The starting design was a 77-residue helical minibinder against the bromodomain of the chloroplastic transcription factor GTE3 from Arabidopsis thaliana. How it sat on the target was uncertain, since the modeling could not place it reliably.

Target sequence: KGTVQILKSCNNLLTKLMKHKSGWIFNTPVDVVTLGLHDYHNIIKEPMDLGTVKTRLSKSLYKSPLEFAEDVRLTFNNAMLYNPVGHDVYHMAEILLNLFEEKWVPL

Starting binder sequence: QSYEEQLEDHLRKARKTVDDAIRNGTRIPFDDVNDMFGDFMDVYYDQVFDDPEEKPIADDLTSAFQNLFAGYLIRHQ

A model of the two together, with the target as the first chain:
Amino acid sequence: KGTVQILKSCNNLLTKLMKHKSGWIFNTPVDVVTLGLHDYHNIIKEPMDLGTVKTRLSKSLYKSPLEFAEDVRLTFNNAMLYNPVGHDVYHMAEILLNLFEEKWVPL
Amino acid sequence: QSYEEQLEDHLRKARKTVDDAIRNGTRIPFDDVNDMFGDFMDVYYDQVFDDPEEKPIADDLTSAFQNLFAGYLIRHQ
């Protein structure tokens, strides 16, 4: 029962992030070909996105809520690493990461 | 007046907005980009999201919309 409650809380928080006004860009994998980001995989060694997190969560692939949190953080940290401070995508990631950390406080 | 036509109309308007901004050397405000995408997603969530037959077409349009604005936000800072 605690495990079911934790999973539901993770899914609710994930949904909040994915539907956030500033979160849409993080909902699918970065498409480096279409976006012309030829250096992306040189800089980002472990791509992650909220759509992949949602799939892993729905398939019960996370052994603990900490693994879920790691992938959420990775999503936004990748964006803040690739995109310079002052750019909109950096700011969007910062907003969503701050929201996540505010709400994540031990479920 | 189908939801496919509504999504396509949003995409055309968004593409014109991006093209005009690039041509004129003006910047689209961050909040306006998010508002335009939000308006697109309102149609998607309200009318398409759980319809399996329409979902593949709507997903293609959503990807085109995301790539348009993601490309703009990444390359035109």

None of the structures or binding outcomes here rests on an experiment; they are all predictions. Each round mutated the working design, meaning the best one so far, and was judged against it.

The first round examined A70→Q, and the result was a loss in predicted binding. The mutation put a longer, polar amide in place of a methyl group on the binder's third helix. The site may have needed something small or nonpolar, but neither version had a dependable pose to check that against. A70 stayed.

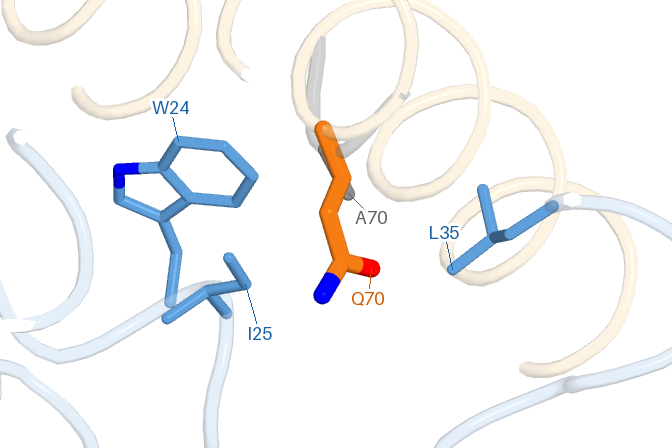
A70→Q near target W24, I25 and L35, with the old side chain in gray, the new one in orange and target residues in blue. In every panel, a dashed line is a polar contact in that particular model; the text goes by what most predictions agree on, which may be fewer bonds.

Relative to the working design, F30→N did not appreciably alter the predicted association. Trading a large aromatic ring on the second helix for a small polar group left the binder's placement just as uncertain, so there was no sign that either suited the site. F30 was retained.

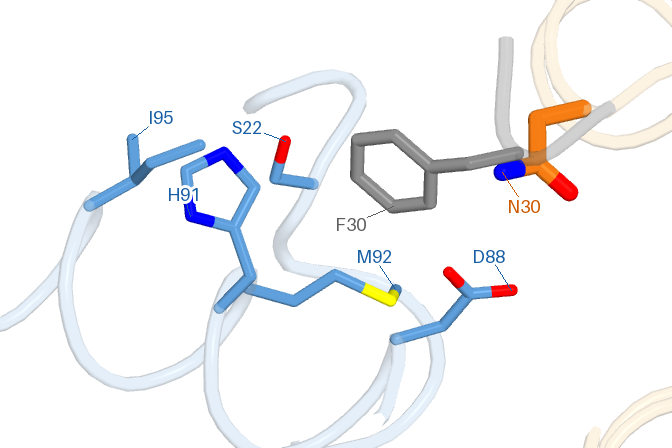
F30→N with target S22, D88, H91, M92 and I95.

When N67→E was modeled, the complex was destabilized. This added a negative charge to the third helix of an already acidic binder. The charge may have been unwelcome there, although the pose remained too uncertain to blame any particular contact. The mutation was dropped.

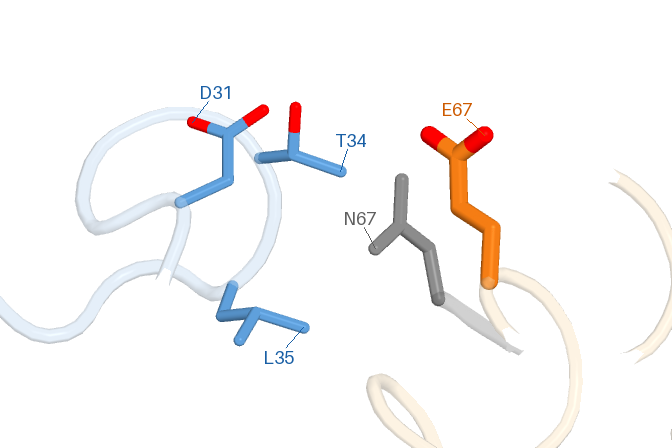
N67→E alongside target D31, T34 and L35.

For R27→K, predicted binding moved neither up nor down to speak of. The swap kept a positive charge in the loop before the binder's second helix, and it did nothing to settle how the two proteins met. The starting sequence remained the working design.

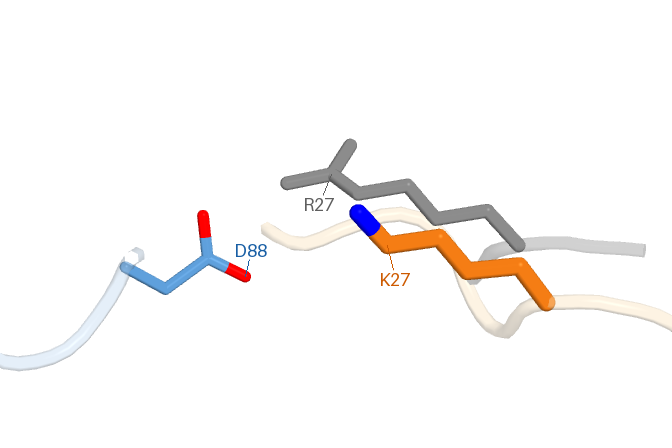
R27→K shown with target D88.

With F30→L, predicted recognition of the target improved greatly. The binder now took up a well-defined pose, with L30 resting against D88 and M92 on a target helix. Leucine is hydrophobic like phenylalanine, but smaller and branched. Since asparagine had not helped, the likely requirement was a nonpolar side chain of moderate size, able to fit against the methionine. L30 was carried forward.

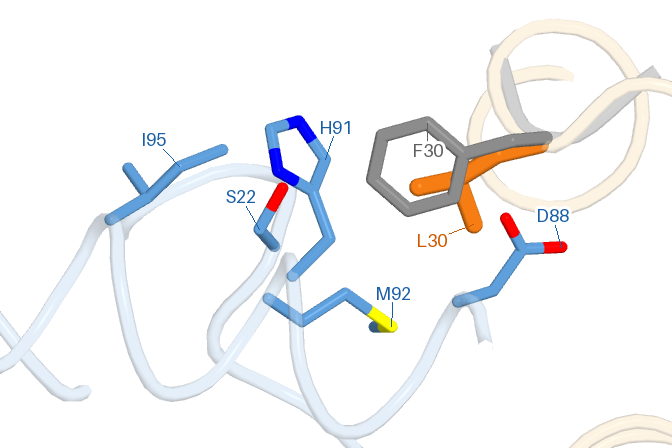
F30→L among target S22, D88, H91, M92 and I95.

The next round examined Q66→V + R75→H, and the result was a gain in predicted binding. Both sites lay on the third helix. Position 66 touched target W24 before and after, with valine offering the indole ring a wholly nonpolar surface. R75 had leaned on target L37, whereas H75 hydrogen-bonded to the backbone of target L35. Binder V33 also came into contact with W24. Either mutation could have driven the gain, and both joined the working design.

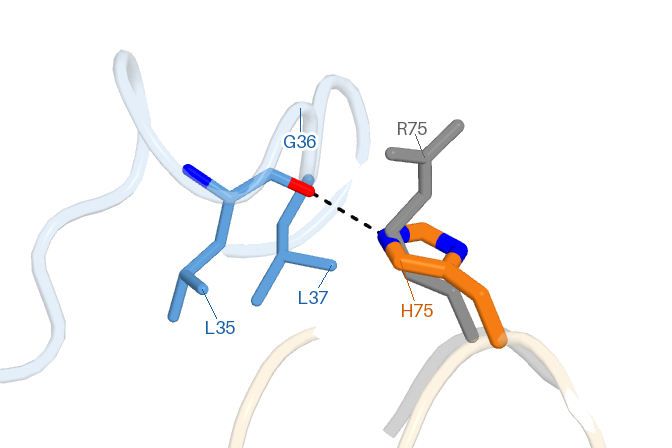
The R75→H mutation with target L35, G36 and L37.

Compared with that design, Y45→K strengthened the predicted association. Neither residue at this second-helix position kept a consistent contact with the target, so the interface did not explain the result. Lysine favors helices and would have offset some of the binder's negative charge, but those were only possible reasons. K45 was kept.

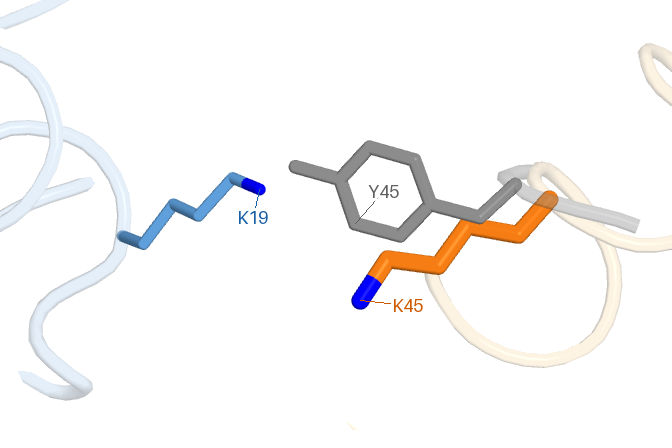
Y45→K shown with target K19.

When F37→M was modeled, the complex was stabilized. This second-helix residue lay against target W24 in both versions, so its partner had not changed. Methionine's flexible thioether chain may have followed the surface of the tryptophan more comfortably than a rigid phenyl ring could. M37 went into the working design.

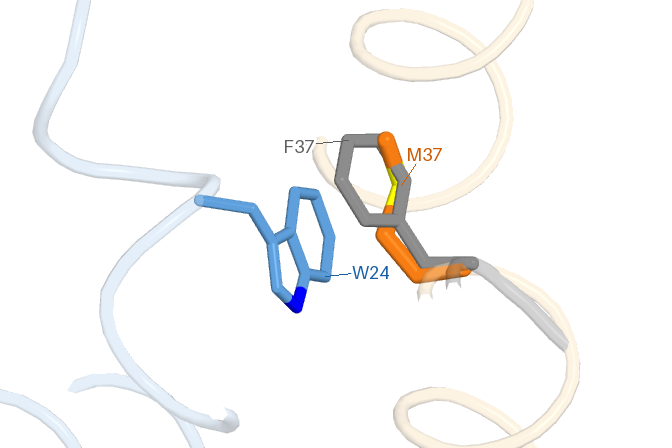
F37→M beside target W24.

For N34→L, the direction of predicted binding was downward. N34, on the second helix, had made a hydrogen bond to target W24. Leucine nestled against target K21 and W24 but could not supply that bond, and binder A70 lost its contact with target L35. Extra nonpolar surface apparently did not repay the loss of a polar interaction, so N34 stayed.

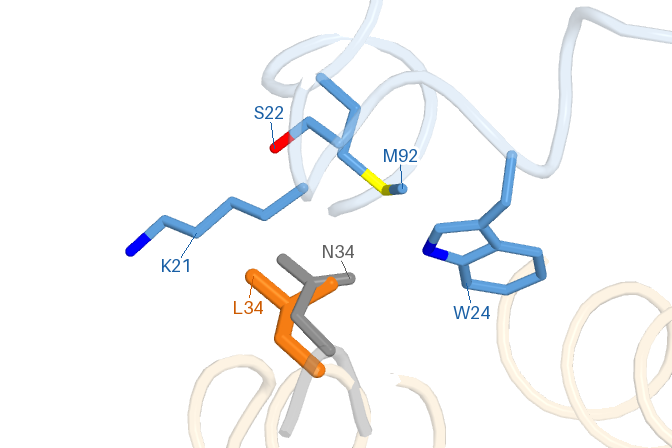
N34→L with target K21, S22, W24 and M92.

With A64→Q, predicted recognition continued much as before. Although it belonged to the third helix, position 64 had no lasting contact with the target as either alanine or glutamine. That probably explained why a longer polar side chain was tolerated without adding anything. The working design kept A64.

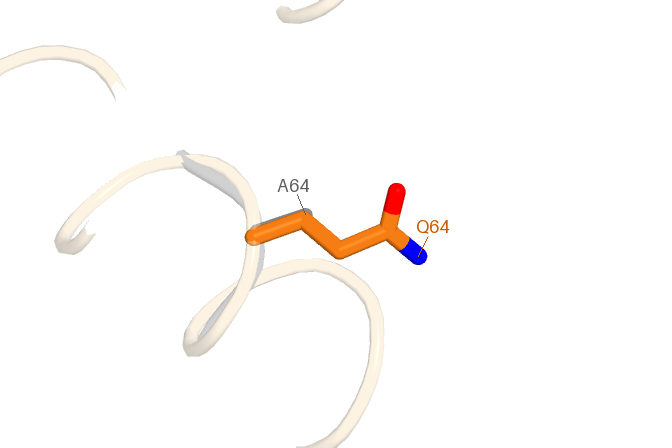
A64→Q, with no target residue near enough to be drawn.

Another round examined N34→Q, and predicted binding was roughly level with the working design. Glutamine preserved the hydrogen bond to target W24 and added bonds to target S22 and the backbone of K21. Taken with the leucine result, this suggested that an amide able to bond with W24 was what mattered. The added bonds may have only paid for ordering a longer side chain and displacing water. N34 was retained.

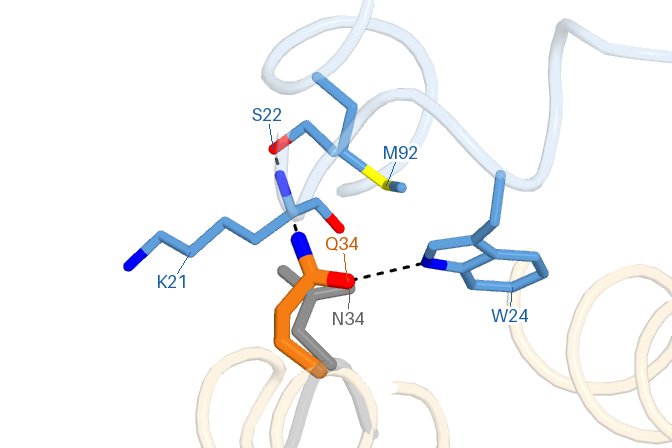
N34→Q with target K21, S22, W24 and M92.

Relative to the working design, M37→R + Q77→Y weakened the predicted association severely. R37 still lay against target W24, but brought a charge into a largely nonpolar cluster. At the binder's C-terminus, Q77 had touched target H87 and D88 and hydrogen-bonded to both the side chain and the backbone of D88. Y77 kept only the H87 contact.

Elsewhere, binder V33 came away from target W24, and binder N67 from target L35. Both the new charge and the lost hydrogen bonds were plausible causes, and the paired change could not separate them. Neither mutation was kept.

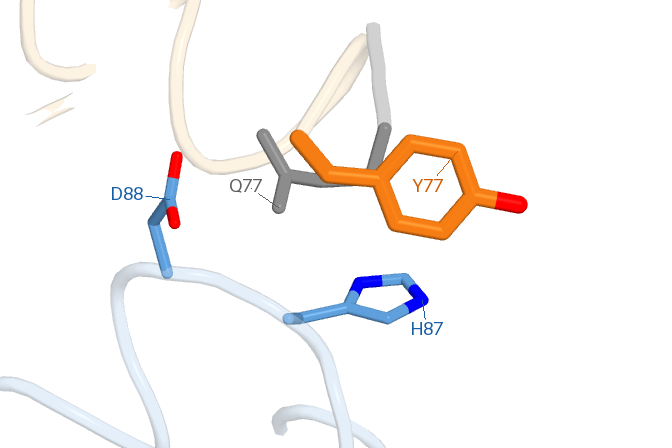
The Q77→Y mutation beside target H87 and D88.

When R27→K was modeled again, now in the updated working design, the complex was essentially unaffected. This time the contacts could be read: arginine and lysine each reached from the loop to form a salt bridge with target D88. The positive charge seemed to matter more than the group carrying it. R27 remained.

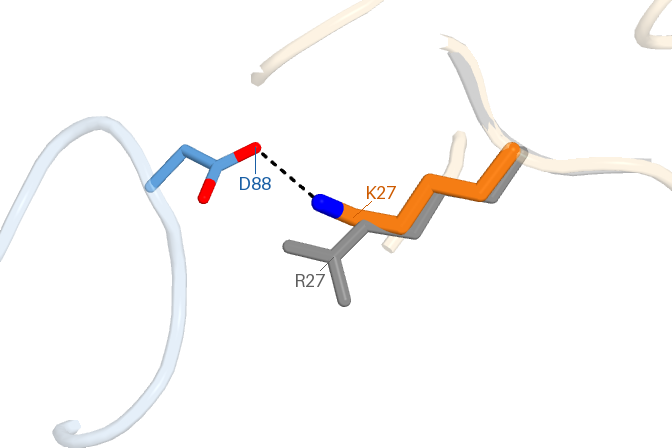
R27→K in the updated design, with target D88.

For N67→L, predicted binding showed no clear movement. Both side chains sat against target T34 and L35, although with leucine the neighboring binder residue A70 lost touch with L35. The position evidently accepted either a neutral amide or a hydrocarbon. That made charge a reasonable suspect for the earlier glutamate result, though it came from a different background. N67 was left in place.

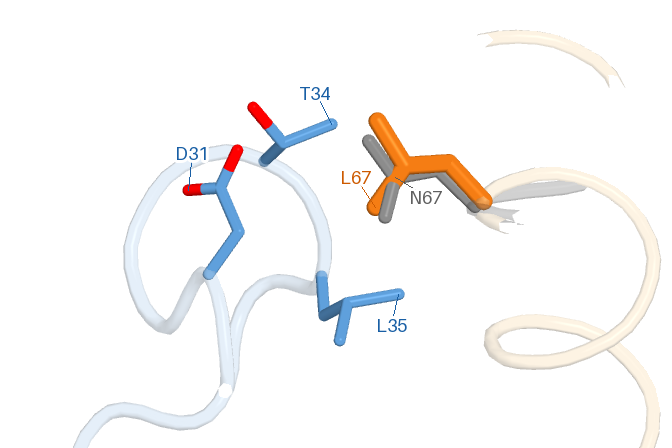
N67→L alongside target D31, T34 and L35.

With L30→Y + L73→I, predicted recognition deteriorated sharply. Y30 kept the contacts with target D88 and M92 and added a hydrogen bond to target S22. L73, on the third helix, had spanned target W24, D88, V89 and M92, while I73 reached only W24. Isoleucine branches closer to the backbone, so it may have filled that space poorly despite its equal size. The return of an aromatic ring at position 30 could also have contributed. Both leucines stayed.

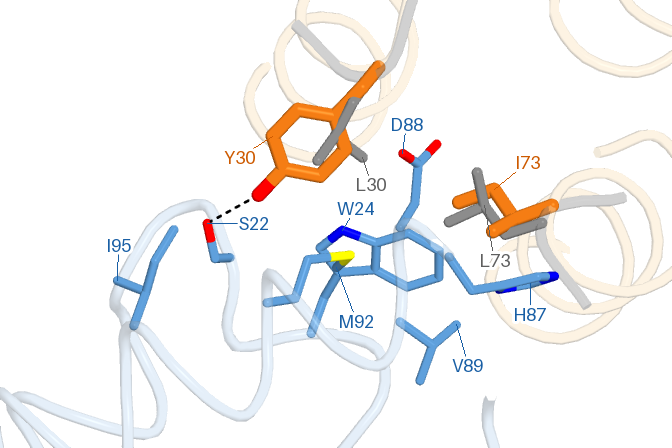
L30→Y + L73→I among target residues including S22, W24, D88, V89 and M92.

The following round examined L30→F + L73→V, and the result was a large loss in predicted binding. F30 still met target D88 and M92, but the shorter V73 gave up leucine's broad contact and only grazed target I25 and V89. Phenylalanine had already fared much worse than leucine at position 30 in a direct comparison, so the loss could not be pinned on valine alone. The pair was discarded.

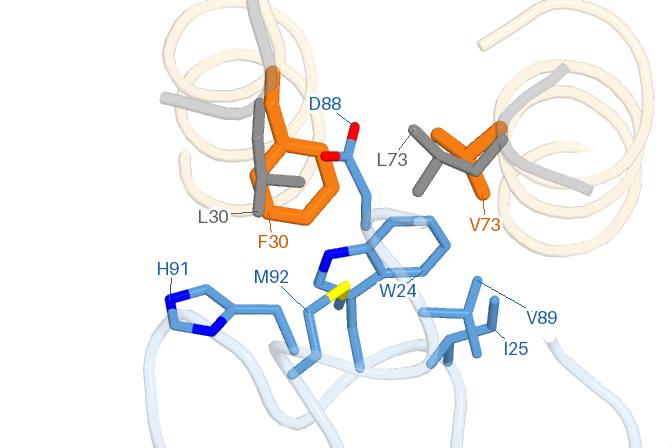
L30→F + L73→V with target W24, I25, D88, V89, H91 and M92.

Against the working design, V33→F greatly weakened the predicted association. Valine had pressed on target W24 from the second helix, while phenylalanine held no persistent contact with the target at all. The ring was probably too large for the space beside the tryptophan, so more hydrophobic bulk yielded less contact. V33 was kept.

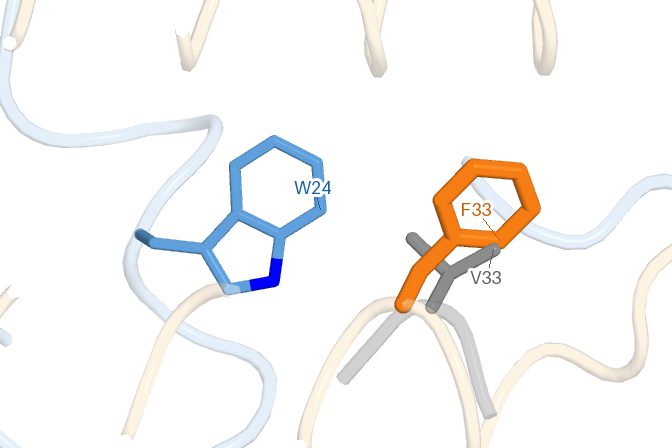
V33→F shown with target W24.

The best design overall carried F30→L + F37→M + Y45→K + Q66→V + R75→H. It ranked far above the start in predicted binding, and its interface was modeled with confidence.

Final binder sequence: QSYEEQLEDHLRKARKTVDDAIRNGTRIPLDDVNDMMGDFMDVYKDQVFDDPEEKPIADDLTSAFVNLFAGYLIHHQ

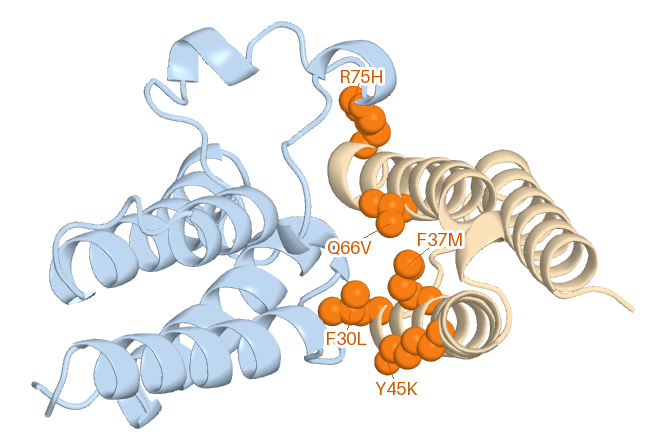
The whole final complex, with the target in pale blue, the binder in pale orange and side chains that differ from the start as orange spheres.

What the predictions favored was a close-fitting nonpolar surround for target W24, built from binder V33 and M37 on the second helix and V66, F69 and L73 on the third. An amide at binder position 34, either asparagine or glutamine, supplied a hydrogen bond to the same tryptophan. Next to it, binder L30 and L73 covered target D88 and M92. Leucine at 30 had the most direct support, while alternatives at 73 were only tried in pairs.

Around that core, the favored design met target D88 with a positive residue at 27 and hydrogen bonds from Q77. Binder N67, A70 and I74 lay along the patch formed by target I25, T34, L35 and L37, and H75 bonded to the L35 backbone. F69 and I74 were never varied, so their roles rested on the modeled structure alone. Outside the contacts, lysine was preferred to tyrosine at 45.

The predictions argued against phenylalanine at binder positions 30, 33 and 37, asparagine at 30, leucine at 34 and, in the starting background, glutamate at 67 and glutamine at 70. They also disfavored the paired changes that put a beta-branched residue at 73, or arginine at 37 with tyrosine at 77. Overall they favored small to medium nonpolar side chains around target W24 and M92, with the polar contacts to W24 and D88 left intact.